User: An exposed phenylalanine sits on a strand of elongation factor P from Oomycota, and a 76-residue minibinder is designed to cover it.

The target sequence is: MALDIDGKIYRVTKHQHVKPGKGGAYTQVEMKEIKTGNKINRRFRAAESVQKAPLGPDQFFQFLYHEGNKLVLMHNSTFEQMEVPRDLFSERQLDFLLEGMTLTLQIVEGDVLWANMPENVTLAVTKTTAKGVADTALSVKDATLENGAVVKVPLFIEVGNQVRIATEDGSYVDKL

The starting binder is: SEEEIKEILLEIVEILKKILRKLLKIAMEEFQEYKEENPDEDPEDIEEVQEEFRKRVAAIHYQLRELRKLRVMLAQ

Predicted starting complex, target first:
Amino acid sequence: MALDIDGKIYRVTKHQHVKPGKGGAYTQVEMKEIKTGNKINRRFRAAESVQKAPLGPDQFFQFLYHEGNKLVLMHNSTFEQMEVPRDLFSERQLDFLLEGMTLTLQIVEGDVLWANMPENVTLAVTKTTAKGVADTALSVKDATLENGAVVKVPLFIEVGNQVRIATEDGSYVDKL
Amino acid sequence: SEEEIKEILLEIVEILKKILRKLLKIAMEEFQEYKEENPDEDPEDIEEVQEEFRKRVAAIHYQLRELRKLRVMLAQ
């Protein structure tokens, strides 16, 4: 999420809704100015109007490979190469980053404001407990996927099934 | 022994991954050189070269994904 405050563009990094006993509710926001990297904290009251930054269109890059602490990307249309820090994503998200996967980037003034993986990835289950072996009192079990990641899946999932996984946290979405 | 064979196969998988990554870097460098040497080329001619390059990249990525699956299977 990006805000335009007095002509400066900020990326919201953290927010918390607060309901104190006095003074009414507010949202505490931590944000980073994209040009300087300066971090600031600010409160917004429920009635306070805040301008979202007007952004250009998203740009689409495909992931090529890791190089050190960087992700090497290629623009889908122009084929220009770009390196971005791998810490744009959590380690869990990186478990689901596959070669050739399209990333959606918002770039402002040459800097990456944010980057998104596809919401879901579909992967085959290579190892899990058999359907009739698991304790039926449990609602989920571990499954190892073809990329090596381990996720929680419903008990009815078997080896060979393809499952859709949310890339943000590795949660099970559904079976194909 | 079966364990020694698995370890050798895992080493081969790692070598093949390094080779495929190098081939990808070479393909990227070749395409970049093409663009630099042909800055005024017609869009249709550029698009044909881009499509061939895209297919090379896709094939290498497919093979890298298959090697990852094999590595996971061998490590079980």

How do they meet?

Model: Every structure and binding outcome here comes from a prediction model, with nothing measured. The binder's F31, Q50, F53 and R54 surround that phenylalanine, the target's F79. Binder L24, M28 and H61 rest on the target's L64, while R68 and K69 pair with its loop glutamates E99 and E146. Each mutant is compared with the parent, the best binder so far.

User: True or false: F31G/V72F would cost the binder some binding.

Model: True, binding is predicted to drop. In the parent, F31 on helix 1 lies against the target's F79, and V72 on helix 2 against its G148. Glycine removes a ring at one site while phenylalanine adds bulk at the other. The mutant has no reliable pose, and either could be responsible.

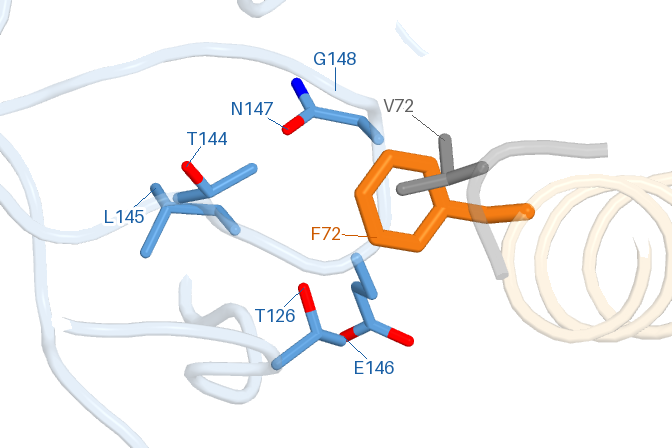
V72F near the target's E146, N147 and G148, with the old side chain gray, the new one orange and target residues blue. These views use one predicted model apiece and draw its polar contacts as dashes; the text counts only contacts that most of the models share.

User: With K69L, does the binder become less sticky?

Model: No, it is predicted to be about equally sticky. Leucine cannot keep K69's salt bridge to the target's E146 and only grazes it. Binder R68 picks up that bridge and R21 gains one to the target's E99, perhaps compensating, though H61 and R65 lose hydrogen bonds to the target's backbone.

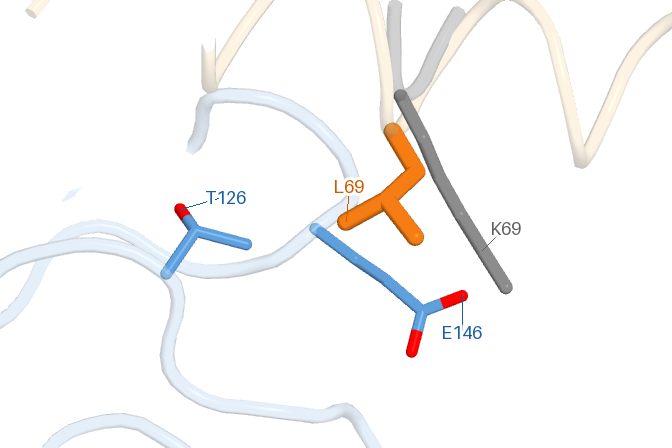
K69L beside the target's T126 and E146.

User: Is my colleague right that K35Q binds more poorly than the parent?

Model: No, computed binding is comparable. K35 on helix 1 donates a hydrogen bond to the backbone of the target's T78, which glutamine hardly reaches. That bond appears dispensable.

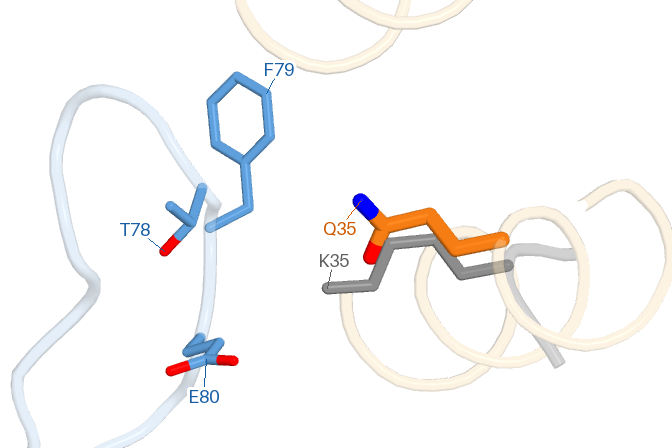
K35Q beside the target's T78, F79 and E80.

User: Is F31Y enhancing, neutral or detrimental for affinity?

Model: Neutral, by prediction. Tyrosine keeps an aromatic ring against the target's F79, which probably explains the tolerance. Elsewhere, binder V57 gains contact with the target's M74, and H61 loses its hydrogen bond to the target's G100.

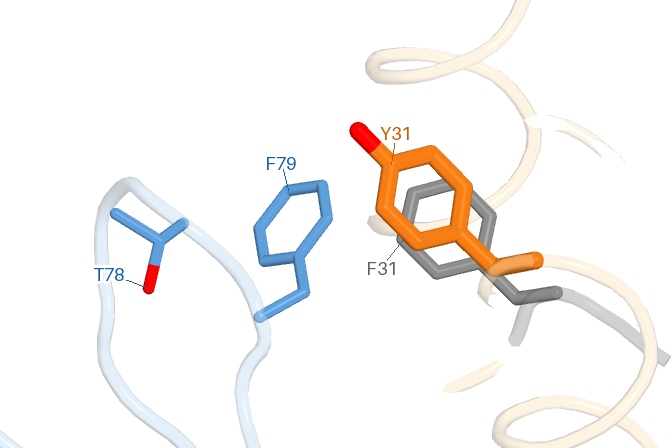
F31Y beside the target's T78 and F79.

User: Is V57W/R68A bad news for binding?

Model: Yes, predicted binding suffers badly. On helix 2, V57 just brushes the target's Q62 and L64, while R68 pairs with its E99 and touches N147. Tryptophan may crowd the strands, and alanine offers E99 no polar partner. With both changed and no trustworthy pose, the cause stays open.

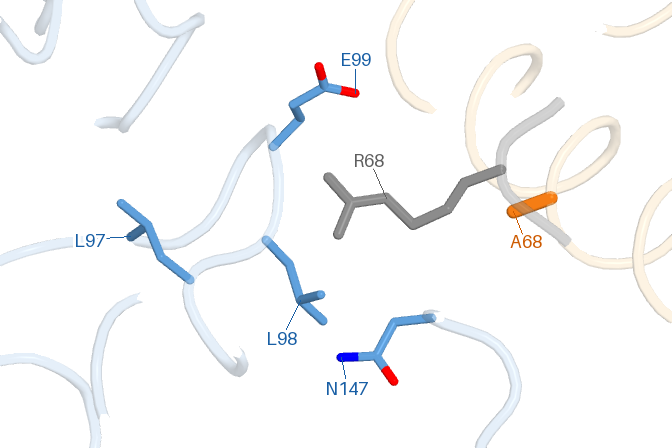
R68A near the target's L98, E99 and N147.

User: What happens to affinity with K25W/V72K?

Model: Predicted affinity falls sharply. Tryptophan cannot make K25's salt bridge from helix 1 to the target's E67, and a long, charged lysine replaces the compact valine beside the target's G148. The model cannot place this mutant with confidence, and neither mutation is isolated.

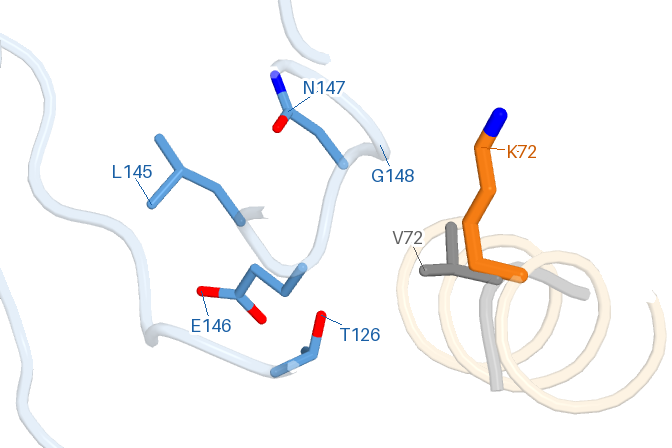
V72K near the target's E146, N147 and G148.

User: True or false: K25F/V57Y would lose some binding.

Model: True, the model predicts a loss. Phenylalanine removes the charge facing the target's E67, and tyrosine puts a large ring where valine skims its Q62 and L64. Either might hurt, but no dependable pose shows how.

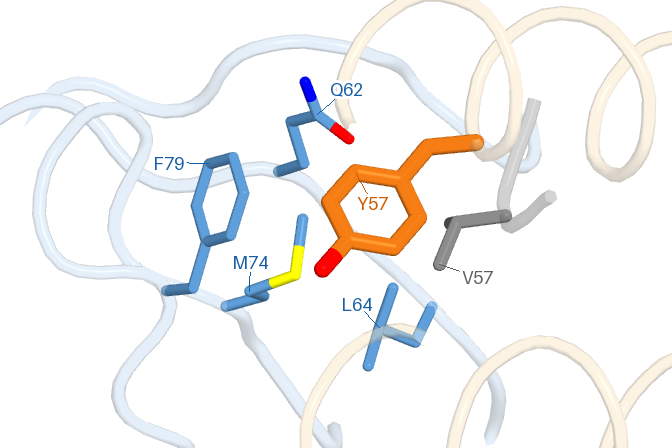
V57Y near the target's Q62, L64, M74 and F79.

User: Does R21K/L64S make the binder less sticky?

Model: No, it is predicted to be much stickier, and becomes the parent. R21 on helix 1 only grazes the target's E99, whereas K21 lies along its Y65, hydrogen-bonds to the H66 backbone and forms a salt bridge with E67. On helix 2, serine keeps the leucine's contact with E99 and may suit that acid better. Binder H61 loses its bond to the target's G100. The lysine's contacts are suggestive, but the gain belongs to the pair.

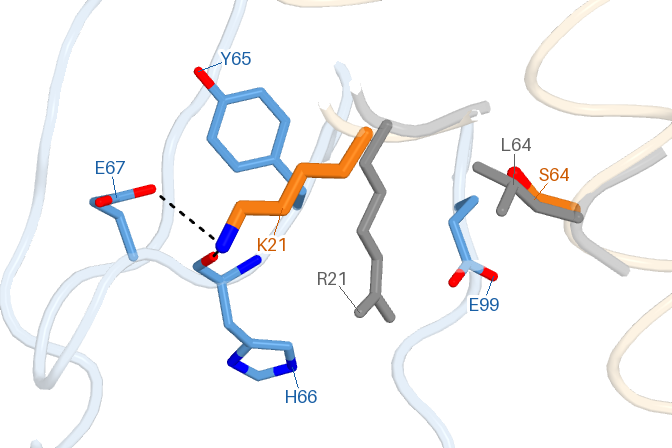
R21K/L64S with the target's Y65, H66, E67 and E99.

User: My colleague thinks H61I binds more poorly than this parent. Is that so?

Model: No, it is expected to bind more strongly, and is carried forward. Histidine, on helix 2, hydrogen-bonds to the target's Q62 and touches L64, E99 and G100. Isoleucine gives up the bond but keeps the other contacts. A nonpolar side chain probably suits the target's leucine better and costs less to bury.

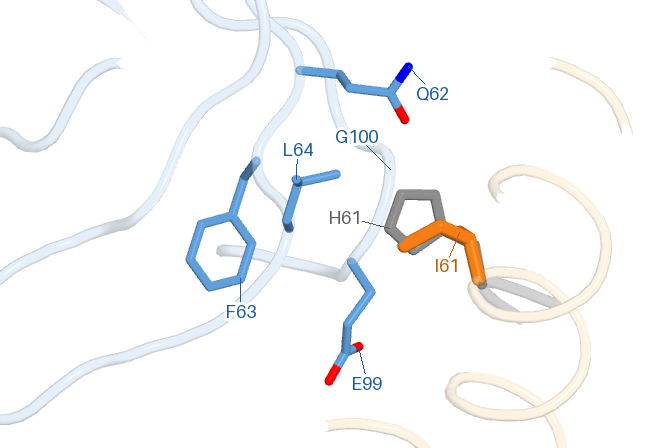
H61I among the target's Q62, L64, E99 and G100.

User: How would you classify F31Y/V57P: enhancing, neutral or detrimental?

Model: Strongly detrimental in the prediction, with no credible pose. The parent's F31 meets the target's F79, and V57 lightly touches its L64 and M74. Since F31Y alone is tolerated in the starting binder, suspicion falls on proline, which lacks a backbone NH and could kink helix 2.

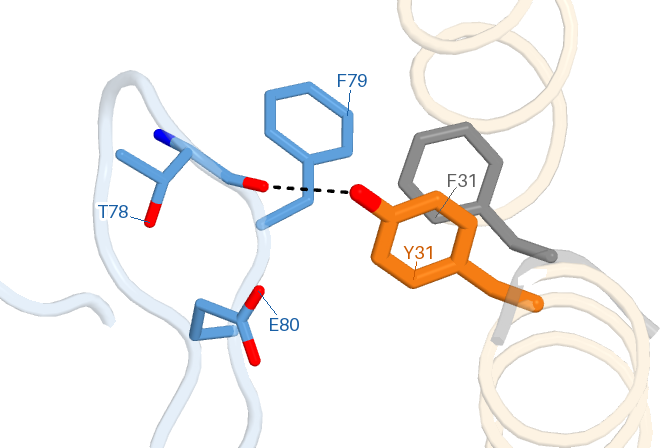
F31Y near the target's T78, F79 and E80.

User: Does K21G/K25M spell trouble?

Model: Yes, modelled binding is far weaker. Both lysines rest on the target's Y65 and pair with E67, and K21 also bonds to its H66 backbone. The mutant loses both charges, and glycine may loosen helix 1. Without a reliable pose, these remain inferences.

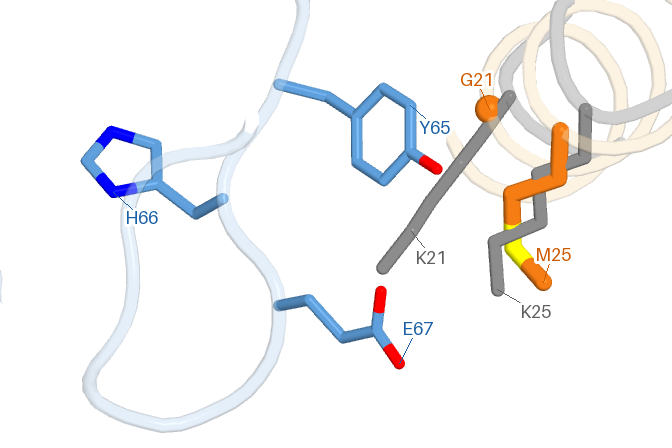
K21G/K25M near the target's Y65, H66 and E67.

User: What does M28L/F31N do to affinity?

Model: Computed affinity falls. On helix 1, leucine keeps methionine's contacts with the target's L64 and Q81 and adds Y65, but asparagine leaves F79 and only brushes Q81. Helix 2 shifts its contacts too: I61, S64 and R65 lose some, while V57, R68 and V72 gain others. Uncovering F79 is a plausible cause, though not an isolated one.

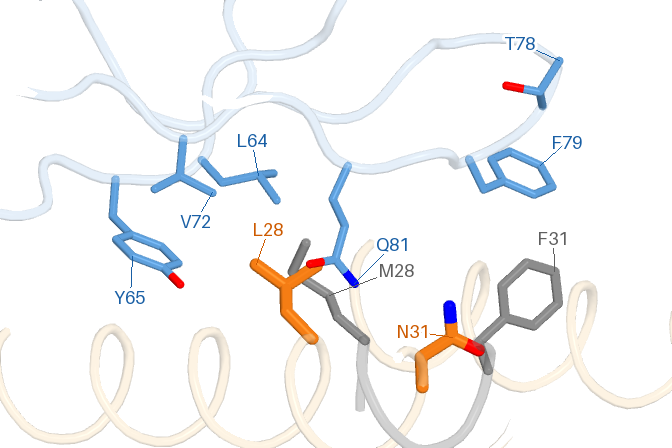
M28L/F31N near the target's L64, Y65, F79 and Q81.

User: True or false: Q50I/V72L would weaken binding.

Model: True, a large loss is predicted. The parent's Q50, on helix 2, lies against the target's F79, and V72 against its N147 and G148. Isoleucine removes a polar amide and leucine adds bulk. The pose is uncertain, and the old contacts don't explain so steep a fall.

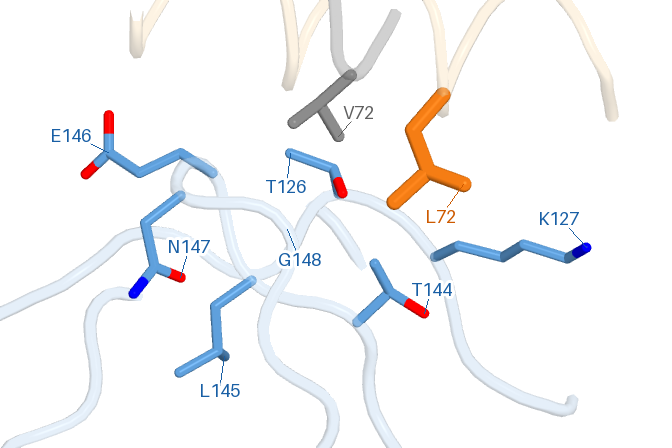
V72L, laid onto the parent's pose, near the target's E146, N147 and G148.

User: Is the F53T/R68S mutant less sticky?

Model: No, it is modelled as stickier, and becomes the parent. Threonine keeps F53's contact with the target's F79 but leaves M74. Serine trades R68's salt bridge with the target's E99 for a hydrogen bond and leaves N147. On helix 1, K17 now pairs with E99, M28 reaches F79 and F31 reaches T78, while K21 loses its bond to the target's H66 and K25 lets go of Y65 and E67. Smaller side chains may let the helices settle differently, but neither mutation can claim the gain alone.

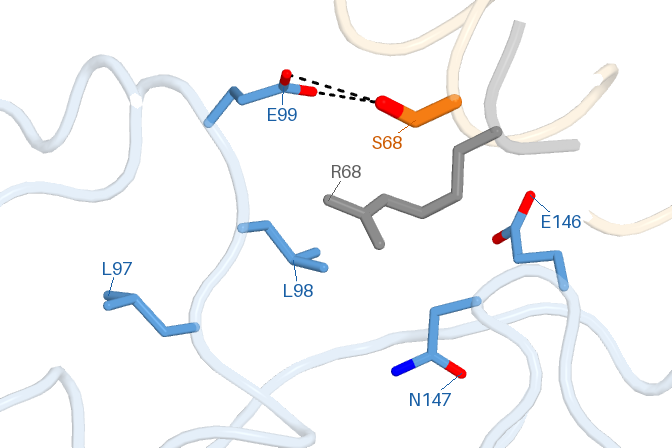
R68S near the target's L98, E99 and N147.

User: My colleague expects M28E to bind more poorly. Do you agree?

Model: No, predicted binding is comparable, so the parent stays. Methionine spans the target's L64, M74, F79 and Q81. Glutamate leaves the first two, adds E80 and hydrogen-bonds to the Q81 backbone, while binder L24 gains a backbone bond to Q81. Polar contacts seem to offset the lost hydrophobic ones.

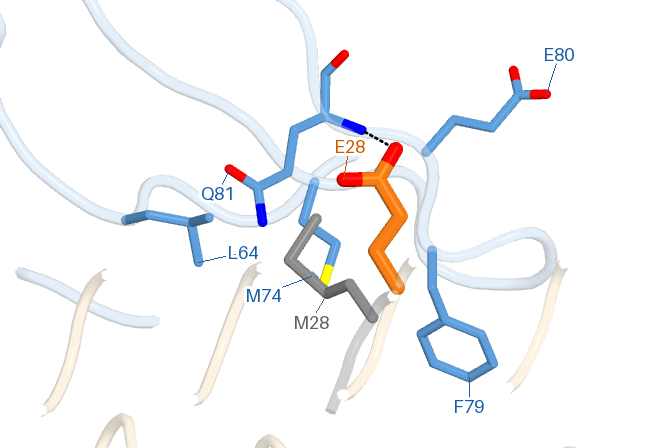
M28E among the target's L64, M74, F79, E80 and Q81.

User: Would you call R65M enhancing, neutral or detrimental?

Model: Detrimental, according to the model. R65 on helix 2 lies against the target's L98 and E99 and bonds to the E99 backbone. Methionine still touches E99 and has a backbone hydrogen bond with it, but loses L98. That loss, or removing a positive charge beside an acid, may explain the decline.

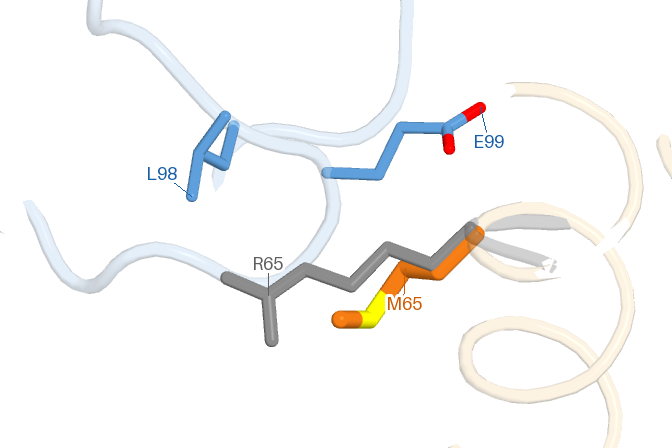
R65M beside the target's L98 and E99.

User: Which design comes out best?

Model: The one carrying R21K/F53T/H61I/L64S/R68S, which has a confidently modelled interface and is predicted to bind far better than the start.

Its sequence is: SEEEIKEILLEIVEILKKILKKLLKIAMEEFQEYKEENPDEDPEDIEEVQEETRKRVAAIIYQSRELSKLRVMLAQ

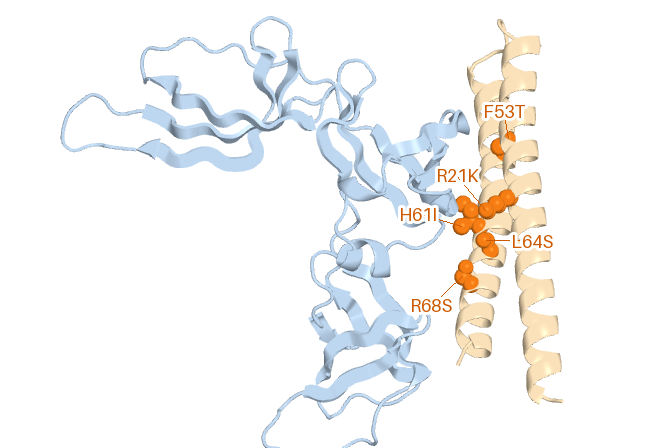
The whole final complex, with the target pale blue, the binder pale orange and side chains that differ from the start as orange spheres.

User: So what does this target want from a binder?

Model: The predictions favor covering its hydrophobic strand residues and giving its E99 loop polar partners. Around the target's F79, they favor an aromatic ring at binder position 31, supported by Q50, T53 and R54. Against the target's L64, they favor isoleucine over histidine at 61, alongside L24 and M28, though 28 also accepts glutamate.

At the target's E99, the best design offers K17, R65 and serines at 64 and 68, with arginine preferred to methionine at 65. Its K21 lies along the target's Y65. The lysines at binder positions 35 and 69 look replaceable.

The predictions argue against bulk or proline at 57, larger residues at 72, losing the ring at 31, and replacing K25. Those warnings all come from double mutants, so each is less certain for the single position.